Student: The target is ACR (COG1399) from Prevotellaceae: MRDLKPFKIDLKALTDQVATYEFKLDDAYFEAIEAPDIQKGNLSVALSIRRIAGSFELSFHIQGFVIVTCDLCLDEMQQPIDTENKLMAKFGEEYSDDDDLIVVPEREGVLDISWFIYEFIDLSVPIKHVHAPGKCNAEMTKKLQELSATRSSLEDGEEAVNPRWAGLEKLKTIIKD

The starting minibinder is: SLINFYKMLWYIVNKSIKILQAMIEEIGGRDKERVKRLKEIIEELKRVARKLRLEVFKLEKAQ

The predicted pose of the binder on its target:
């Protein structure tokens, strides 16, 4: 499970004009790559590698979901993923990765795609993510409202149209609870 | 470790890309020149991310 060997593609061993692969990603995948952000998910990866004029075109289709934190209620939520990405690879003398063209030493002929997949997934997650309307955790929402109300108990009784800004202003005038 | 340092930099670069993508979405067609500049910056950040990924790969192979 901690072994990422299935994601190490031997390009020298490809004999067909098109080769296809399928991978299933779960929490163990994210643990194995020591992912810096996304830690949980369940996804399928469809990879097609096509030989083109001495190069390889890798086409990825990644579908499923990852687990992220809802920005409103702070509880976990499923973030749907459906993304398509392409890479070009060719053989050469030294590893390089420039403008989506990966050079793999022909002596080794192996391309590790595990981090490319993580990057594609991470970039498809919006910077702001929230539950669908009405799907936030009611208990978490209640706790957040109680915390906001506790802070508001120190205010002058007037409330602005935007309570978040009003709360910040009143905190500047509060010395101690 | 050096490997973890590059992974963290990669993470920061990817977050920056997401922020710029969100800015482009908000601007839309109202300022095509700014959108073009933001897209150019995103492409440069993608290039940096690829270099960071390559450095991690090289360090892992050297083990």

Every structure and effect discussed here rests on a model's prediction of the interface, not on measurement. What does K46F do?

Tutor: It scores about level with the starting design. The binder's Lys46, on helix 2, has no steady partner, whereas phenylalanine rests against the target's Leu123. That extra hydrophobic contact brings no clear benefit, so Lys46 stays.

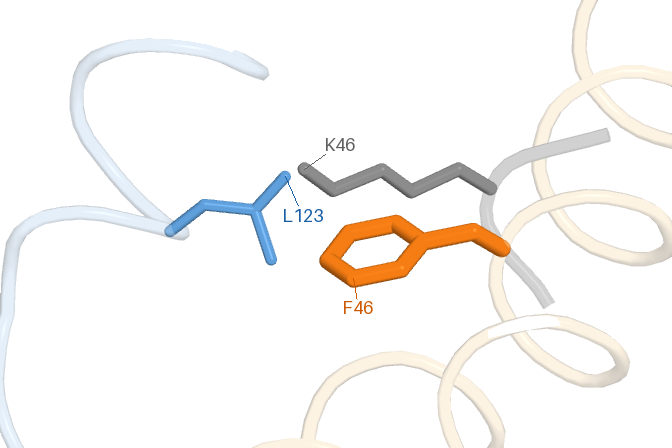
K46F beside target Leu123, with the old side chain gray, the new one orange and the target blue. Only one of the repeated predictions is pictured each time, with dashes for its possible hydrogen bonds; some don't hold up in repeat predictions, and the text doesn't count them.

Student: What about N14L, on helix 1?

Tutor: It is predicted to stabilize the complex greatly. Asn14 touches target Leu123, and leucine lies against both Leu123 and Glu119, probably suiting this patch better than a polar amide. On the binder's other helix, Arg47 gains a salt bridge to target Asp100, and Arg50 takes over from Arg53 in pairing with target Asp97. This mutant becomes the incumbent, the design to build on and compare against.

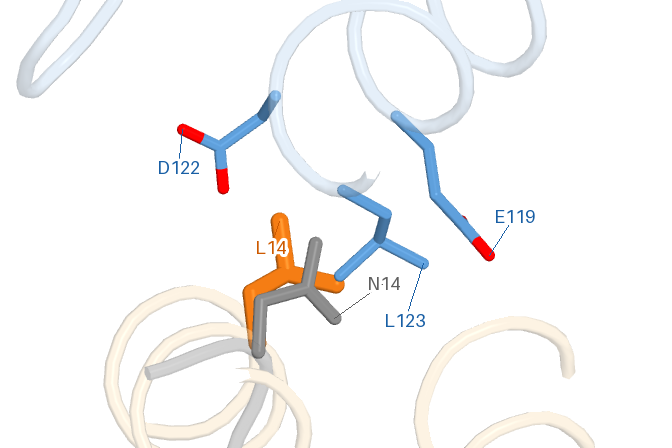
N14L with target Glu119, Asp122 and Leu123.

Student: And R50K?

Tutor: That scores far below the incumbent. Arg50, on helix 2, bridges the target's Asp97 and Asp100 and leans on its Phe116. Lysine keeps only the Asp100 bridge and loses Phe116, and the binder shifts. Charge alone seems insufficient: arginine's broad guanidinium group can span two carboxylates more readily than lysine's single amine.

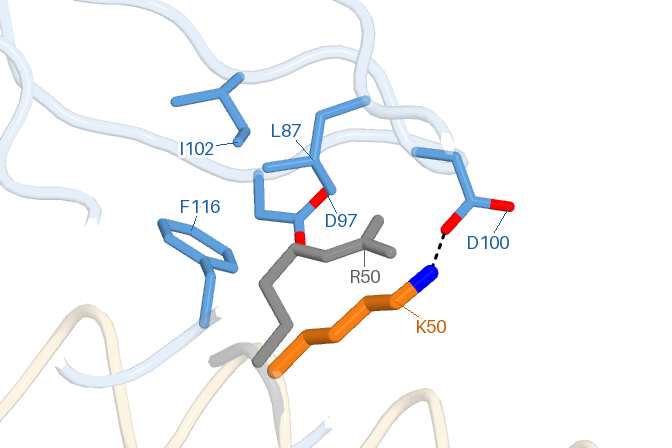
R50K with target Asp97, Asp100, Ile102 and Phe116.

Student: How does R53Y fare?

Tutor: The predicted stability is essentially unchanged. Arg53, on helix 2, contacts target Trp115, and tyrosine adds the neighboring Phe116. However, the binder moves and its Lys18 loses a salt bridge to target Asp122, so gains and losses may cancel. Arg53 remains.

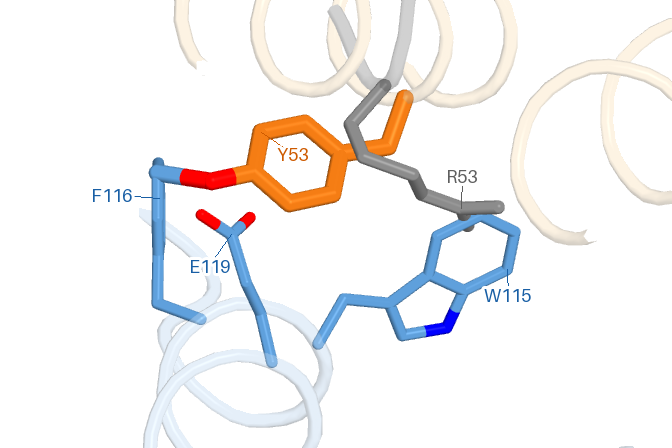
R53Y near target Trp115, Phe116 and Glu119.

Student: What happens with R50Y?

Tutor: It is predicted to destabilize the complex. The ring lies against the target's Asp97, Ile102 and Phe116 but cannot form either of arginine's salt bridges. That packing may explain why tyrosine costs less than lysine does, though arginine is still preferred.

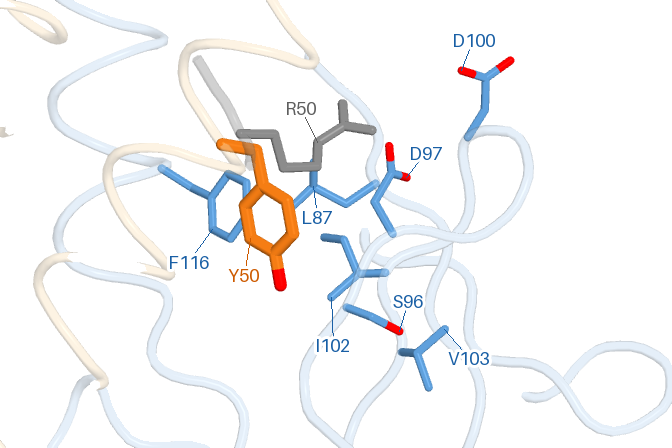
R50Y among target Asp97, Asp100, Ile102 and Phe116.

Student: What about Y11F+K61R?

Tutor: The pair scores on a par with the incumbent and is not kept. On helix 1, Phe11 sits against target Pro36 and Asp37 as tyrosine does, suggesting the hydroxyl is dispensable here. Near the end of helix 2, Arg61 preserves lysine's salt bridge to target Glu108.

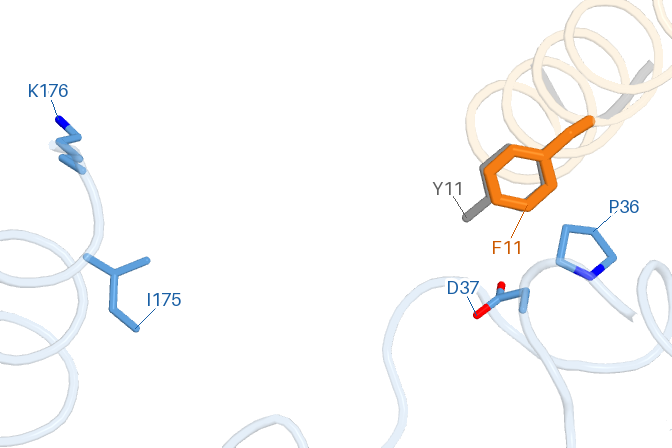
Y11F with target Pro36 and Asp37.

Student: And I17L?

Tutor: A large destabilization is predicted. Both isomers reach from helix 1 to target Leu123, so the contacts do not explain the drop. Isoleucine branches closer to the backbone, and that shape may matter.

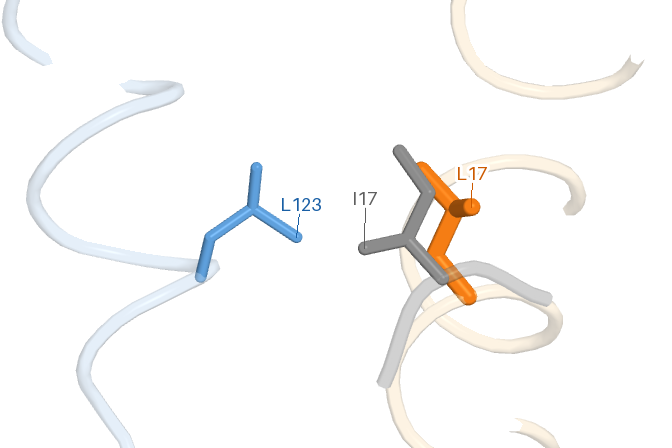
I17L beside target Leu123.

Student: What does Y11H do?

Tutor: It scores about the same as the incumbent. Histidine retains tyrosine's contacts with target Pro36 and Asp37 and adds a hydrogen bond to the aspartate. Another flat ring apparently serves equally well, and Tyr11 stays.

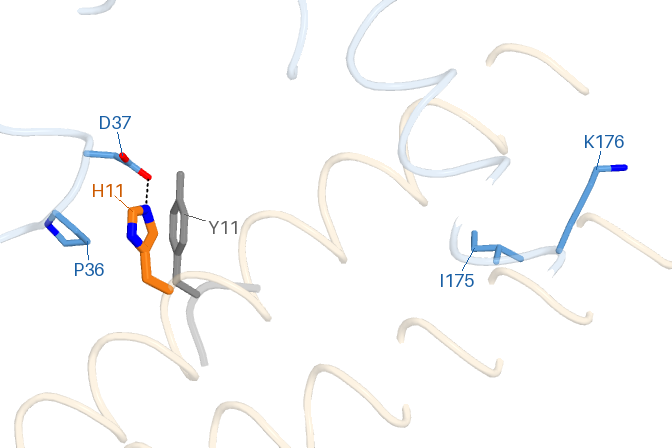
Y11H near target Pro36 and Asp37.

Student: And Y11K?

Tutor: This mutant scores far below the incumbent. Lysine still touches target Pro36 but loses Asp37, despite their opposite charges, and the binder's Lys18 lets go of target Ile127 and its salt bridge with Asp122. Since tyrosine, phenylalanine and histidine are all tolerated, position 11 seems to need a ring.

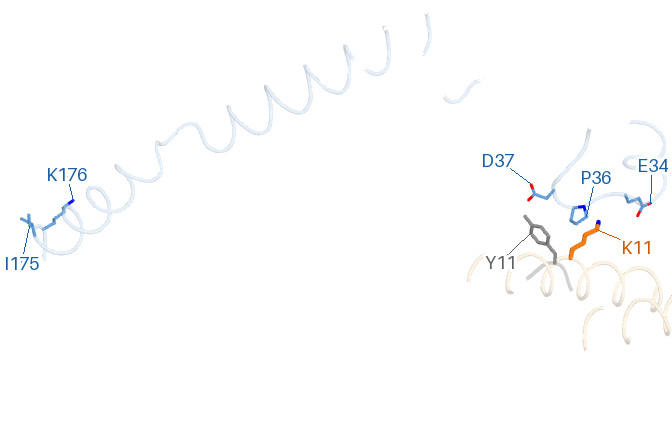
Y11K with target Glu34, Pro36 and Asp37.

Student: How does L14R+R50W turn out?

Tutor: Together they are predicted to destabilize the complex severely. Arg14 forms a salt bridge with target Glu119 but gives up leucine's contact with Leu123. Trp50 abandons the target's Asp97 and Asp100 for its Glu94, Tyr95 and Val103, and the binder repositions. Either change, or both, could be responsible.

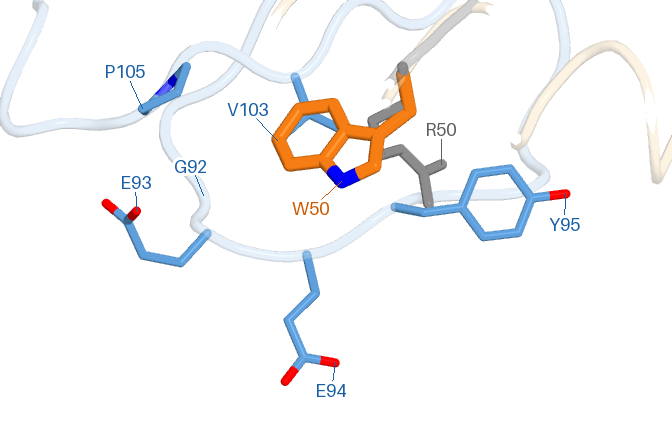
R50W near target Glu94, Tyr95 and Val103, with the old binder laid onto the new pose.

Student: What about I17A+R47E?

Tutor: It scores far below the incumbent, and the binder cannot be placed reliably, so its new contacts are unknown. Alanine shortens a side chain that meets target Leu123, while glutamate puts a negative charge where Arg47 pairs with target Asp100. Lost packing and repulsion are both plausible, but this mutant cannot separate them.

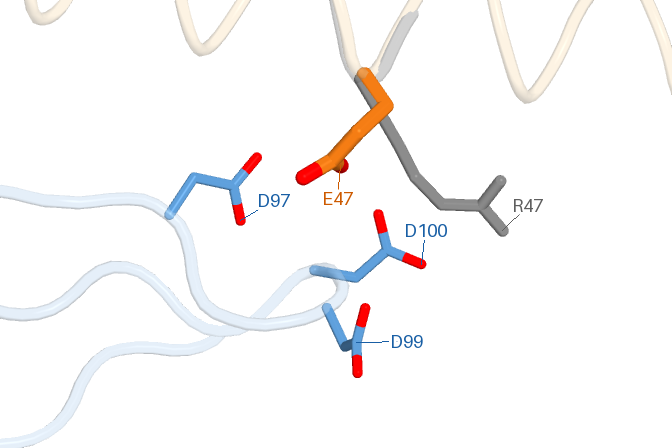
R47E near target Asp97, Asp99 and Asp100, with the mutant laid onto the earlier design's pose.

Student: And V56I?

Tutor: This change is predicted to stabilize the complex, and it joins N14L in the incumbent. Neither valine nor isoleucine at this helix 2 position touches the target consistently. Elsewhere, binder Tyr11 gains a hydrogen bond to target Asp37, and binder Lys18 loses contact with target Ile127. The effect may be indirect, perhaps through packing within the binder.

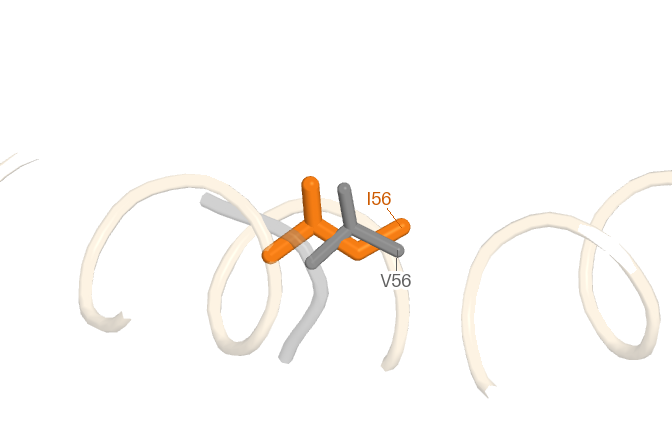
V56I, with no target residue close enough to be drawn.

Student: What does K15R do?

Tutor: It scores level with the incumbent. Lys15, on helix 1, pairs with target Asp37, and arginine reaches Asp122 as well. An extra salt bridge can yield little, because charged groups must shed water to form it. Lys15 is retained.

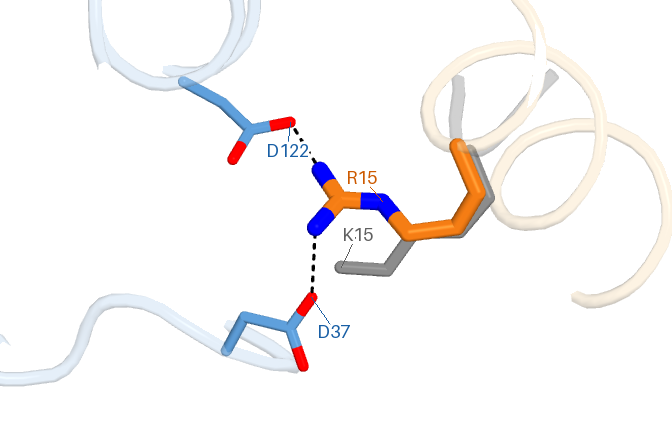
K15R with target Asp37 and Asp122.

Student: How does K46F fare on this incumbent?

Tutor: Here it is predicted to destabilize the complex strongly. Lysine and phenylalanine both only graze target Glu119 and Leu123, yet the binder shifts, separating its Arg47 from target Asp100 and its Arg50 from target Ile102. The same change is neutral in the starting design, which lacks those contacts, so its cost seems to depend on the background.

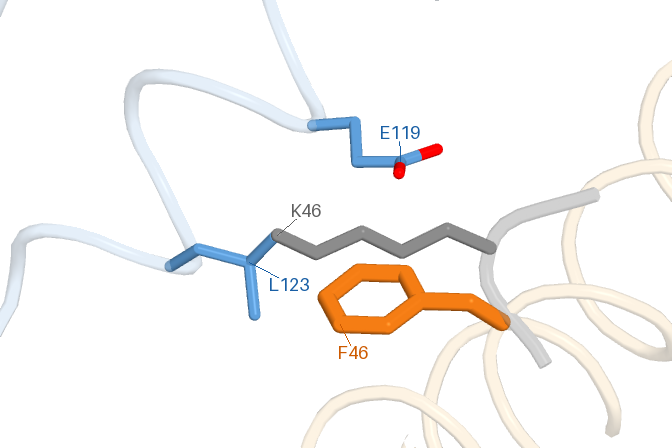
K46F near target Glu119 and Leu123.

Student: What about W10F?

Tutor: That scores far below the incumbent. Trp10, on helix 1, spreads across the target's Pro36, Trp115 and Tyr118. Phenylalanine keeps Trp115 and picks up Glu119 but loses the other two, and the binder settles differently. The smaller ring probably cannot span this patch.

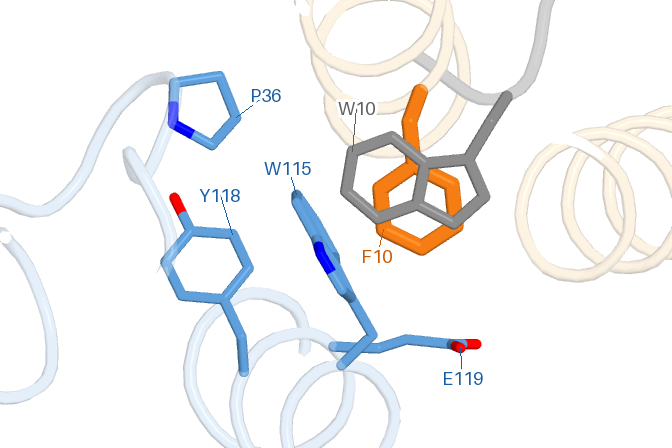
W10F among target Pro36, Trp115, Tyr118 and Glu119.

Student: And L14K?

Tutor: The prediction is a sharp destabilization. Where leucine fits against target Glu119 and Leu123, lysine merely brushes Leu123. The binder moves, its Ile17 loses that same target leucine, and its Lys15 no longer pairs with target Asp37. Taken with asparagine and arginine, this suggests position 14 prefers a nonpolar side chain, even with an acid nearby.

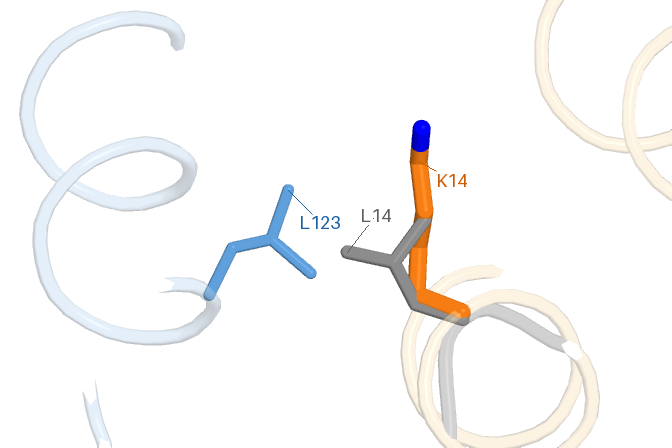
L14K beside target Leu123, with the old binder laid onto the new pose.

Student: What happens with K18R+K61L?

Tutor: The pair scores above the incumbent, and both changes are kept. On helix 1, Lys18 hydrogen-bonds to the target backbone at Asp122 and Val125. Arginine does so at Leu123, Val125 and Pro126, and its several donors plausibly suit this run of carbonyls. Leu61 trades a salt bridge with target Glu108 for packing against it, and binder Gln21 gains contact with target Ile127. Neither change appears alone, so neither can take the credit.

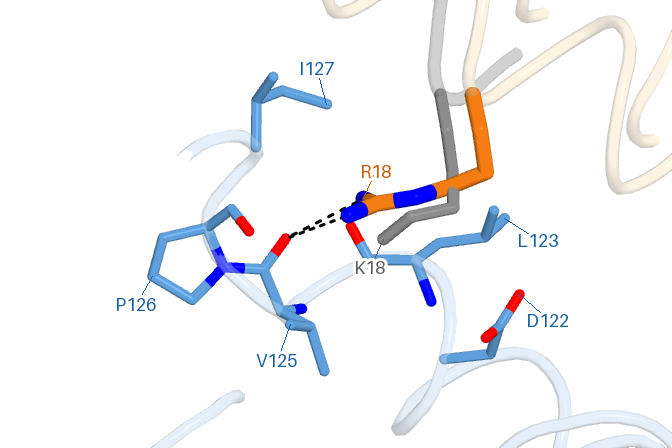
K18R with target Asp122, Leu123, Val125, Pro126 and Ile127.

Student: What does W10F do in this background?

Tutor: It again scores far below the incumbent. Phenylalanine loses target Pro36 and Tyr118 as before, the binder shifts, and its Arg18 and Gln21 lose hydrogen bonds to the backbone of target Leu123. The repeat strengthens the inference that the larger ring helps seat helix 1.

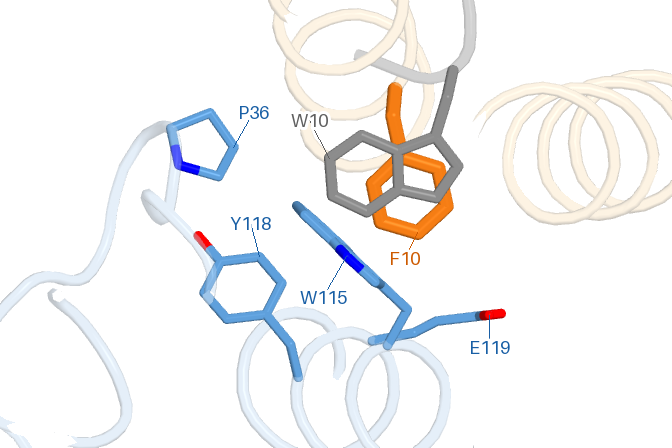
W10F with target Pro36, Trp115, Tyr118 and Glu119.

Student: Which design comes out best overall?

Tutor: The one carrying N14L+K18R+V56I+K61L, which scores far above the start and has a confidently predicted interface. Its sequence is: SLINFYKMLWYIVLKSIRILQAMIEEIGGRDKERVKRLKEIIEELKRVARKLRLEIFKLELAQ

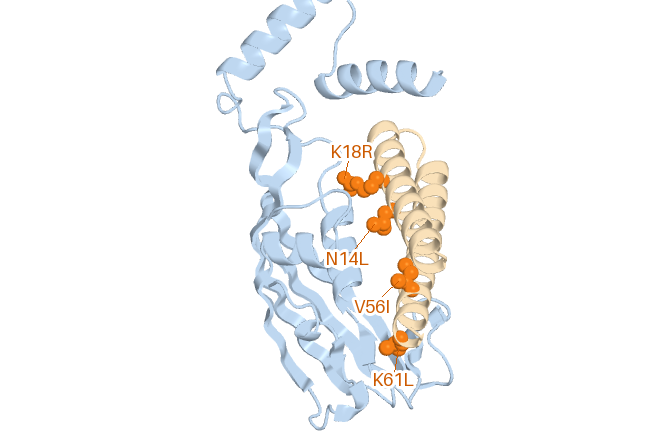
The final complex, with the target pale blue, the binder pale orange and the side chains that differ from the start as orange spheres.

Student: So what does this target want from a binder?

Tutor: On helix 1, the predictions favor well-fitted rings and nonpolar side chains: tryptophan at 10 across the target's Pro36, Trp115 and Tyr118, a ring at 11 against its Pro36 and Asp37, and leucine at 14 with isoleucine at 17 around its Leu123. Either lysine or arginine at 15 can pair with target Asp37. Arginine at 18 engages the target backbone, though it is favored only as tested, together with leucine at 61.

On helix 2, they favor arginine at 50, bridging target Asp97 and Asp100, and probably a positive charge at 47 beside it. Isoleucine at 56 helps without steady target contact. The binder's Leu54, Phe57 and Lys58 gather around target Tyr95, but their preferences are untested.

The predictions argue against a smaller ring at 10, lysine at 11 or 14, leucine at 17, replacing Arg50, and phenylalanine at 46 once Leu14 and Ile56 are present. Even conservative swaps can be costly here, and an added contact alone does not ensure a gain in predicted stability.